Engineer: The target is a bacterial restriction endonuclease subunit S, with this sequence: MEALHGYPSYRPARVHWLGEIPDHWVEKRGKFFFREIDERSQTGEEELLSVSHTTGVTPRSQKNVTMFKAESYVGHKLARRNDIVINTMWAWMSALGVSRDVGIVSPAYGVYRPLNDTDFIPEYLDYLLRTPMLRYEYICRSTGIRSSRLRLYPDKFLDIAFPCPPREEQERMVAFLRAKDGQVRRLIRSKRRVAELASERLKLATYHAIKSPGASEFRLEVATTLVSLNRAGFAGG

The starting minibinder is: MKKISPEELLDIAEAALKELDKTGDDLDAAENRGAEVLRENNPDISERQVMVTMVAAMLVAKEIQEAR

Co-folded model of the target and the binder:
């Protein structure tokens, strides 16, 4: 990636698909940057936040909030400005982000707060958390303990190694990404090509993750399913 | 249990994607709709196979959605 080139020296990242990172970057497990928050609404009257895999954490558009609806949100989790909010069942779809707003979210979600305000610029963190590279970490670390559903549990999220550049570099990356986001628009390609890319990415992530034998086998089954889609797509060509 | 065909996987992903569009990106609704289609076409499918197939289908739906 252009932002990573031009530094004096590099080392291998602990997140395998990042490759190498500059030597001067901090890289620590999430528990050294964030803590889990379990603060609950007593009234349910706070603004409901939406957690979307396409837009991240945003206020939910509501024209008519009544007292009855507010009472149904009693016990929802409070999120403060700059908290990380994760839909735990859909983290591997990037249904997560940094909230710009104060509000409430489902009790089933994860809320995490930066330990300080000097490690990460919130916009940089929001971008970082939603990158494909960290998405691979989420799918590799999501587990179904007893059920048919994968969840990204707090101990698994907090065990991810996060790169933390100096703030000045974070500022430059945010500025660069804002400009490029408008240019890096979607390749209008066939569904077969899109499925091909997803399968390759998932397969690589699965092979690089060190997980329990059962969890690793599941991810291989998913990768195999995606690969069969790609082979059918190439059968015609 | 029979292997889910590539054509069927795409159909499931499309069903999930249509539900995402209809509901404004409600991932639970999309998964439920895709799983409904999957079970209708595969009445003896195991819950593990449903989970594997739906993870794959939702990733496909996401890639299609991002490509638009």
């Amino acid at each position: 990636m252009e932002a990573l080139h031009g530094y004096p020296s590099y080392r291998p990242a602990r997140v395998h698909w990042l490759g190498e990172i500059p030597d001067h970057w901090v890289e620590k497990r999430g528990k050294f940057f964030f803590r889990e928050i379990d603060e609950r609404s007593q009234t349910g009257e706070e603004e409901l936040l939406s957690v979307s895999h396409t837009t991240g954490v945003t206020p939910r558009s509501q024209k008519n909030v009544t007292m009855f609806k507010a009472e149904s949100y009693v016990g929802h989790k409070l999120a403060r400005r700059n908290d990380i909010v994760i839909n735990t069942m859909w983290a591997w779809m990037s249904a997560l982000g940094v909230s710009r707003d104060v509000g409430i979210v489902s009790p089933a979600y994860g809320v995490y707060r930066p330990l300080n305000d000097t490690d990460f610029i919130p916009e940089y963190l929001d971008y970082l958390l939603r990158t494909p590279m960290l998405r691979y970490e989420y799918i590799c670390r999501s587990t179904g303990i007893r059920s048919s559903r994968l969840r990204l549990y707090p101990d698994k999220f907090l065990d991810i190694a996060f790169p933390c550049p100096p703030r000045e570099e974070q500022e430059r990356m945010v500025a660069f990404l804002r400009a490029k986001d408008g240019q890096v628009r979607r390749l209008i390609r066939s569904k077969r090509r899109v499925a091909e890319l997803a399968s390759e990415r998932l397969k690589l992530a699965t092979y690089h993750a060190i997980k329990s034998p059962g969890a690793s086998e599941f991810r291989l089954e998913v990768a195999t399913t995606l690969v069969s889609l790609n082979r059918a797509g190439f059968a015609g060509g | 249990m029979k292997k889910i065909s590539p054509e069927e996987l795409l159909d499931i992903a499309e069903a999930a994607l249509k539900e995402l569009d209809k509901t404004g990106d409600d991932l639970d609704a999309a998964e439920n709709r895709g799983a409904e289609v999957l079970r209708e076409n595969n009445p003896d499918i195991s819950e593990r196979q449903v989970m594997v197939t739906m993870v794959a289908a939702m990733l496909v739906a996401k890639e299609i959605q991002e490509a638009r």

Analyst: Every structure and outcome here comes from prediction, and none is confirmed by experiment.

Engineer: The first candidate makes L27M, V55F and K62F. Binder Leu27 rests on target His53, Trp90 and Met93, Val55 on target Trp92, Phe218 and Val222, and Lys62 on target Met93 and Arg135. What happens?

Analyst: It ranks far lower than the start, with no reliable binding pose. Phenylalanine may crowd the space around Val55, and it cannot make Lys62's hydrogen bond to the Met93 backbone, but any of the edits could be responsible.

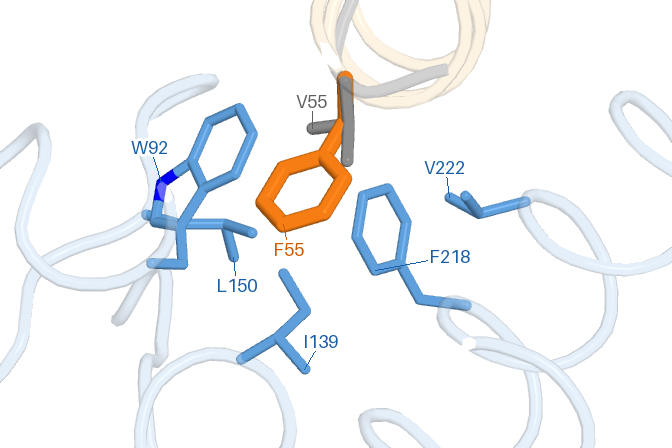
V55F laid onto the starting pose near target Trp92, Phe218 and Val222, with the old side chain gray, the new one orange and target residues blue. Only one of the repeated predictions is pictured each time, with dashes for its possible hydrogen bonds; some don't hold up in repeat predictions, and the text doesn't count them.

Engineer: What about K3R, E63Q and E66G? Binder Lys3 has no stable contact, Glu63 forms salt bridges with target Arg135 and Arg201, and Glu66 also pairs with Arg135.

Analyst: It ranks about level, so the start remains the running best. Arg3 only grazes the target, Gln63 lies against target Ala198 and Arg201, and Gly66 makes no lasting contact. Those salt bridges appear dispensable here, perhaps because water competes for exposed charges.

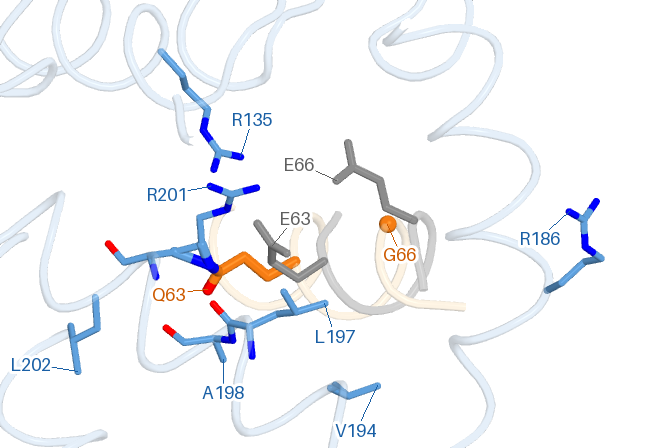
E63Q and E66G near target Arg135, Ala198 and Arg201.

Engineer: Take E31W with E66H. Binder Glu31 touches target Trp90 and pairs with Arg149, while Glu66 pairs with target Arg135.

Analyst: The predicted effect is large and positive, and both edits enter the running best. Trp31 lies against target Trp90 and Trp92, and His66 meets target Arg185. Burying an indole beside two others plausibly outweighs the lost salt bridges, though neither edit is tried alone.

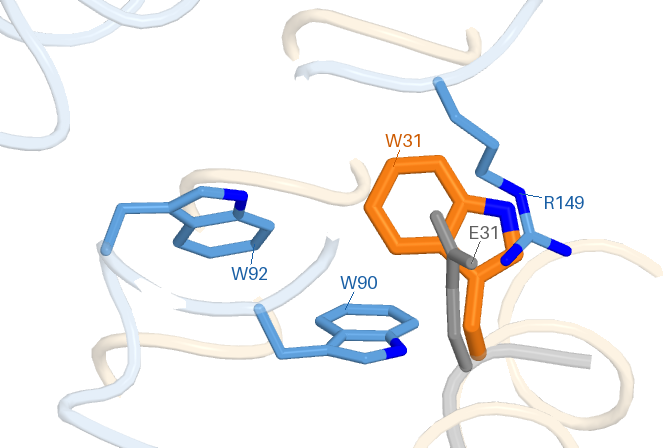
E31W beside target Trp90, Trp92 and Arg149.

Engineer: And P6W, E7W and R48H? Binder Pro6 sits on target Leu229, Ala232 and Phe234, Glu7 touches Phe234, and Arg48 pairs with target Glu221.

Analyst: That scores far below the running best. Trp6 reaches target Ala195, Leu202 and Leu229, Trp7 hardly makes contact, and His48 hydrogen-bonds to Glu221 in place of the salt bridge. Binder Leu9 loses Leu229, so the added bulk may unseat the first helix.

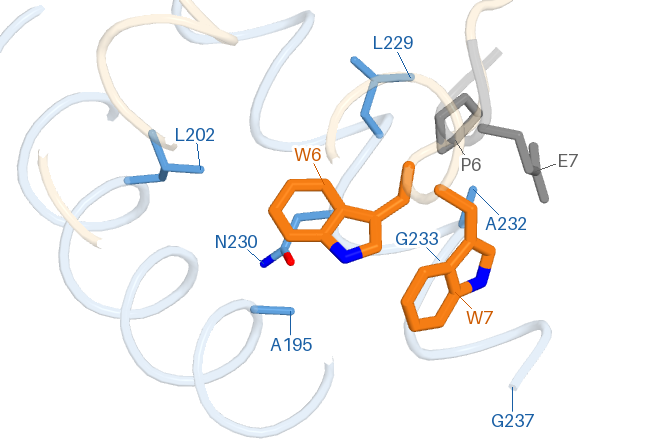
P6W and E7W near target Ala195, Leu202, Leu229 and Gly233.

Engineer: How do L20Y and K62W fare? Binder Leu20 brushes target His53. Lys62 hydrogen-bonds to the backbones of target His53 and Met93, and lies near the like charge of Arg135.

Analyst: Predicted affinity is much lower. Tyr20 hydrogen-bonds to His53 and Trp62 spreads as far as target Arg201, but the backbone bonds vanish and binder Asp25 and Leu27 lose His53. The large rings probably disturb the existing fit around that histidine.

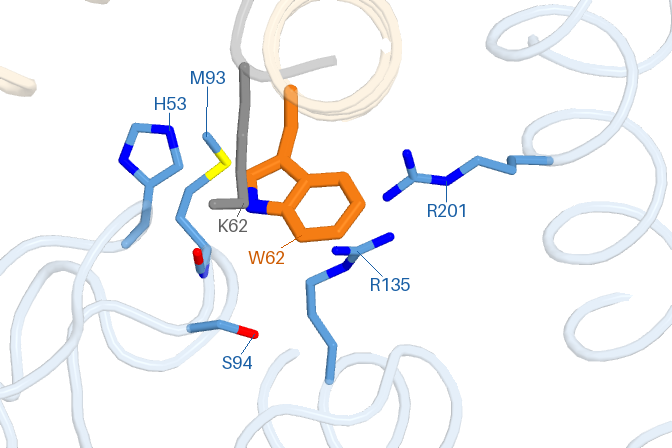
K62W among target His53, Met93, Arg135 and Arg201.

Engineer: Next come E7L and L9W. Binder Glu7 touches target Phe234, and Leu9 rests on target Thr225 and Leu229.

Analyst: The candidate ranks lower. Leu7 finds no stable partner, and Trp9 meets target Val222 instead. Tryptophan may be too large for the spot leucine occupies.

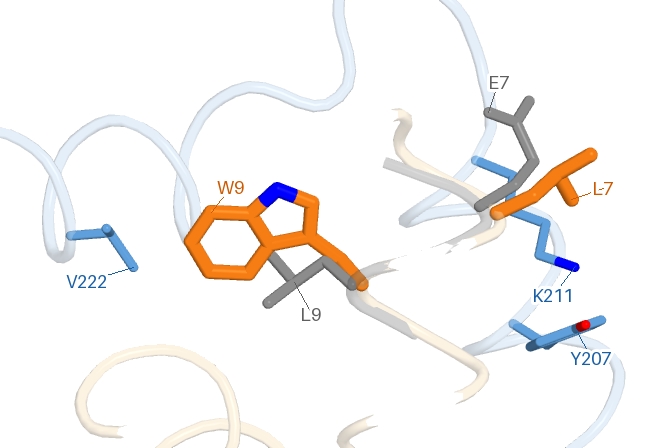
E7L and L9W, with the old binder laid onto the new pose, and target Tyr207, Lys211 and Val222.

Engineer: What of R48N, M58Q and E63F? Binder Arg48 pairs with target Glu221, Met58 nestles against target Trp90, Trp92 and Met93, and Glu63 pairs with target Arg135.

Analyst: The predicted effect is strongly negative, and no trustworthy pose emerges. Putting glutamine's polar amide against that hydrophobic cluster is a plausible cost, although the other edits may contribute.

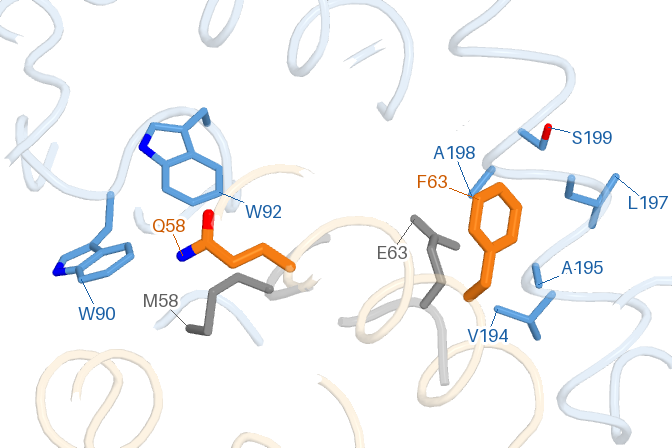
M58Q and E63F laid onto the running best's pose, near target Trp90, Trp92, Val194 and Ala198.

Engineer: Consider M51D, L59W and V60I. Binder Met51 touches target Ser148, Arg149 and Phe218, Leu59 touches target Trp92, and Val60 skims target Leu226 and Leu229.

Analyst: This scores above the running best and replaces it, carrying all three edits forward. Trp59 spans target Trp92, Arg135, Tyr136, Ile139, Ala198 and Leu202. Ile60 meets target Ala195, and Asp51 keeps Ser148 and Phe218. The indole seems to occupy a pocket that leucine leaves partly empty, though the credit may be shared.

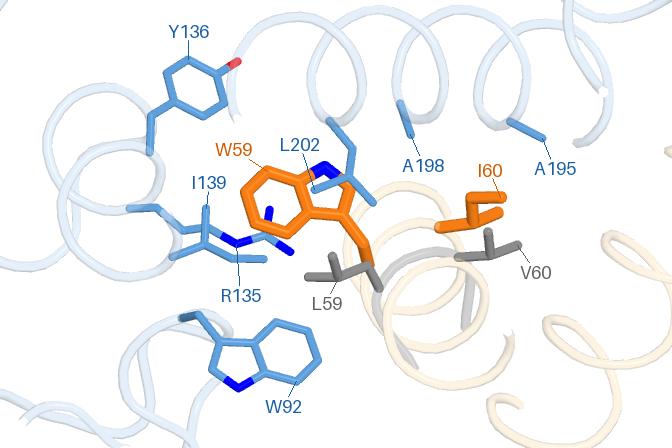
L59W and V60I among target Trp92, Tyr136, Ile139, Ala195 and Leu202.

Engineer: Now L27V, I60L and E63K. Binder Leu27 contacts target His53, Trp90 and Met93, Ile60 contacts target Ala195, and Glu63 pairs with target Arg135 and Arg201.

Analyst: It ranks far lower, and the binder cannot be placed with confidence. Lysine would bring a positive charge toward the arginines, while valine would shorten the reach of position 27. Either could hurt.

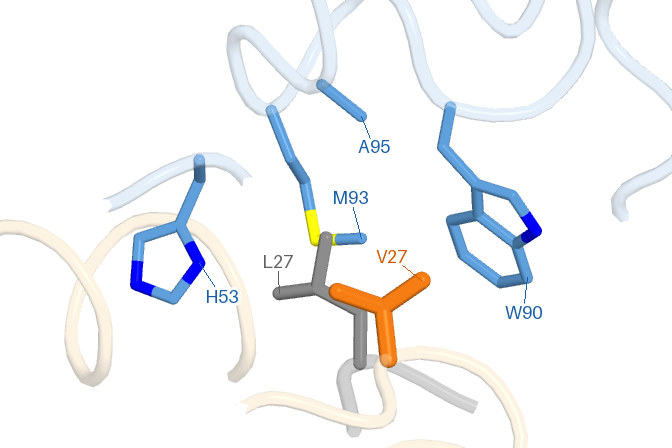
L27V beside target His53, Trp90 and Met93.

Engineer: What do D51Q and R68D do? Binder Asp51 lies against target Ser148 and Phe218, and Arg68 just reaches target Arg185.

Analyst: Predicted affinity is lower. Gln51 keeps only Phe218, Asp68 has no stable contact, and binder Lys62 loses target His53. The shorter, charged aspartate may suit the loop around Ser148 better, but the edit at the binder's tail clouds that reading.

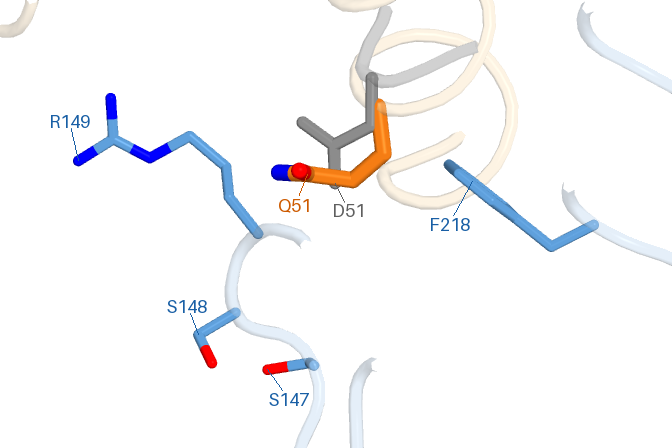
D51Q near target Ser148, Arg149 and Phe218.

Engineer: And V55T with A67S? Binder Val55 sits on target Trp92 and Phe218, and Ala67 on target Val194.

Analyst: The predicted effect is roughly neutral, and the running best stands. Thr55 keeps both partners and adds target Val222, while Ser67 touches target Ile188. Threonine has nearly valine's shape, so size may matter more than polarity there.

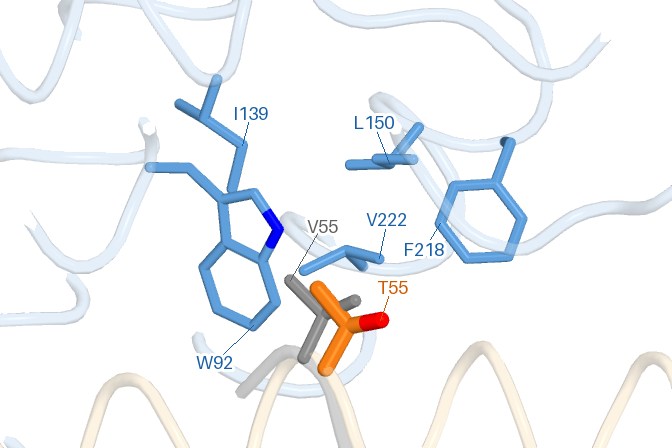
V55T among target Trp92, Phe218 and Val222.

Engineer: Then there are W59I, K62L and E63L. Binder Trp59 fills the pocket by target Trp92 and Tyr136, Lys62 touches target His53, Met93 and Arg135, and Glu63 pairs with target Arg135 and Arg201.

Analyst: Together they score far below the running best. Ile59 retains only target Trp92 and Ile139, Leu62 loses His53, and Leu63 trades salt bridges for nonpolar contact. An underfilled pocket is a likely part of the loss.

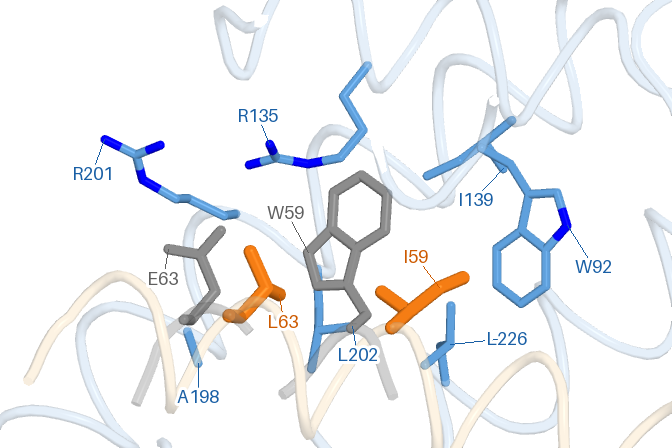
W59I and E63L near target Trp92, Arg135, Ile139 and Arg201.

Engineer: How about S5T, K62P and E63H? Binder Ser5 grazes target Leu229, Lys62 again touches His53, Met93 and Arg135, and Glu63 holds its arginine pairings.

Analyst: The predicted effect is negative, and the pose moves. Thr5 has no stable contact, Pro62 keeps only Met93, and His63 scarcely reaches the target. Proline lacks the backbone NH a helix needs, so distortion may explain why binder Trp59 and Ile60 also lose contacts.

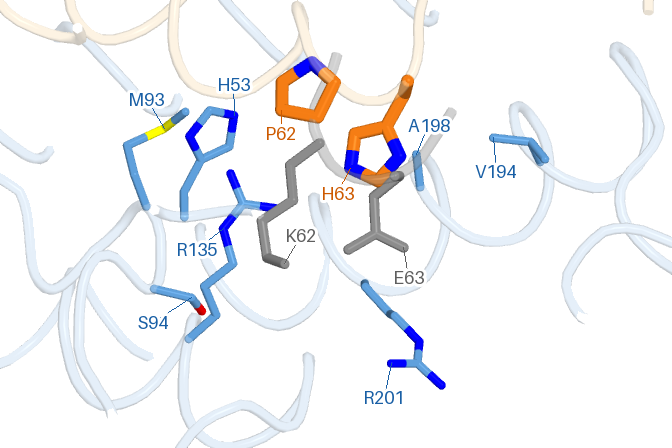
K62P and E63H near target His53, Met93, Arg135 and Val194.

Engineer: What if L27V comes with R48H? Binder Leu27 rests on target His53, Trp90 and Met93, and Arg48 touches target Phe218 and pairs with Glu221.

Analyst: It ranks far lower, with no dependable pose. Every candidate that replaces Leu27 ends this way, which suggests a close fit for leucine. Still, R48H also appears in an earlier large drop, so the blame is uncertain.

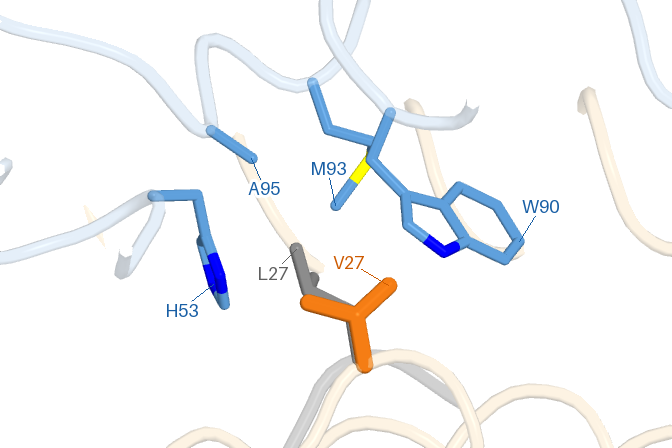
L27V with target His53, Trp90, Met93 and Ala95.

Engineer: Take E14D, W59L and R68Q. Binder Glu14 and Arg68 lightly touch target Lys191 and Arg185 respectively, and Trp59 sits in its pocket.

Analyst: Predicted affinity is far lower. Asp14 stays marginal, Gln68 loses contact, and Leu59 holds only target Trp92. Binder Ile60 also slips off target Ala195. Losing the indole is the likeliest cause, since the other replaced residues contact so little.

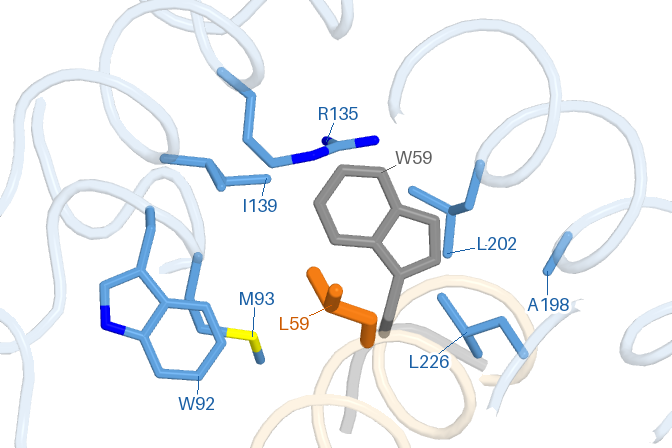
W59L near target Trp92, Ile139, Ala198 and Leu202.

Engineer: And W59L alongside G34A and N41R? Binder Gly34 and Asn41 have no stable target contact, whereas Trp59 reaches from target Trp92 to Leu202.

Analyst: This scores below the running best. Ala34 and Arg41 stay out of the interface, and Leu59 again keeps only Trp92. That strengthens the case for tryptophan, although the other edits could affect the binder's fold.

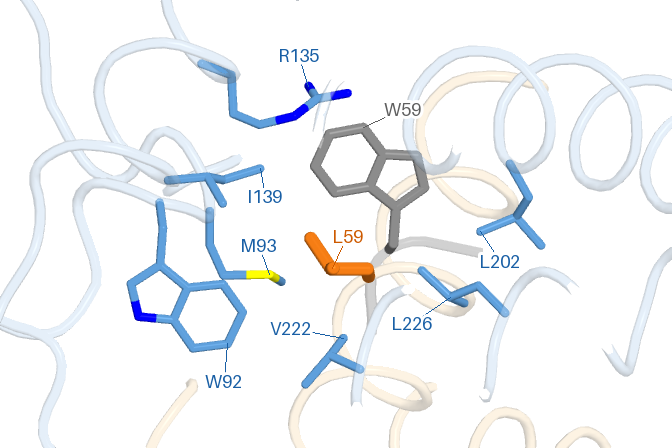
W59L near target Trp92, Arg135, Ile139 and Leu202.

Engineer: What about L10A and R68Y? Binder Leu10 brushes target Lys191 and Ala195, and Arg68 brushes target Arg185.

Analyst: The candidate ranks lower. Ala10 loses contact and Tyr68 only skims target Ile188. Those small changes explain little, but binder Pro6, Trp59 and Ile60 also lose contacts, so Leu10 may support its neighbors.

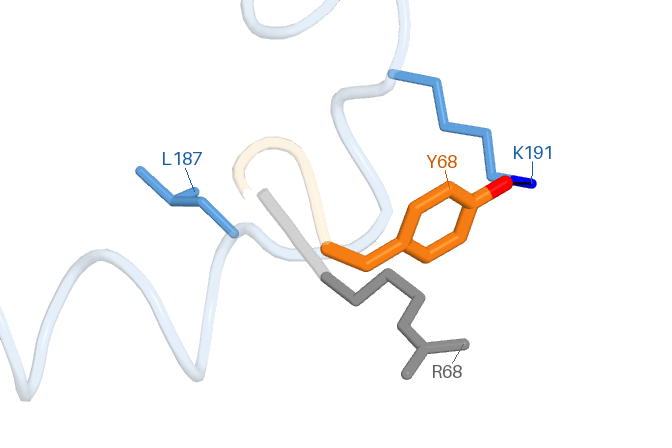
R68Y near target Leu187 and Lys191.

Engineer: Which design is best overall?

Analyst: The one carrying E31W, M51D, L59W, V60I and E66H. It ranks far higher than the start, and its interface is predicted with confidence. Its sequence is: MKKISPEELLDIAEAALKELDKTGDDLDAAWNRGAEVLRENNPDISERQVDVTMVAAMWIAKEIQHAR

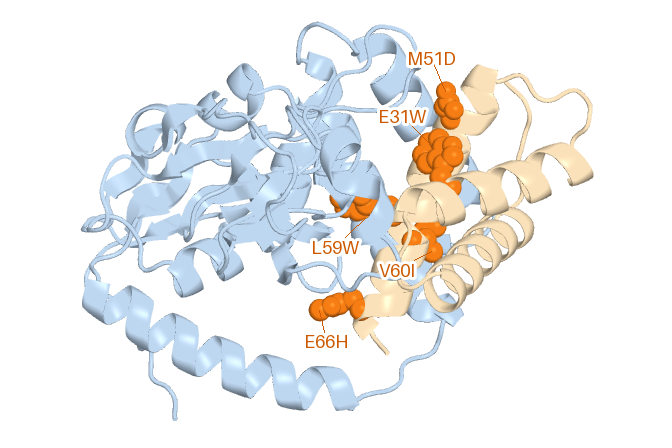
The final complex, with the target pale blue, the binder pale orange and the side chains that differ from the start as orange spheres.

Engineer: So what does this target want from a binder?

Analyst: The predictions favor hydrophobic packing around target Trp90, Trp92 and Met93, supplied by binder Leu27, Trp31, Met58 and Trp59. Tryptophan at 59 is the best-supported choice, reaching into the pocket lined by target Tyr136, Ile139 and Leu202. Near target Phe218 they favor compact side chains, with valine or threonine at binder position 55 and, less certainly, aspartate at 51.

Around that core, they favor keeping binder Lys62 by target His53 and Met93, Arg48 by target Glu221, and Asp28 by target Arg149, though Asp28 is never varied. Binder position 63, facing target Arg135 and Arg201, appears to accept glutamate or glutamine.

Most edits come in groups, so the cautions are inferences. The predictions disfavor replacing binder Leu27, shrinking Trp59, placing proline at 62 or a positive charge at 63, and adding large rings at 6, 9, 55 or 62. Aromatic bulk seems to help only where the target has room for it.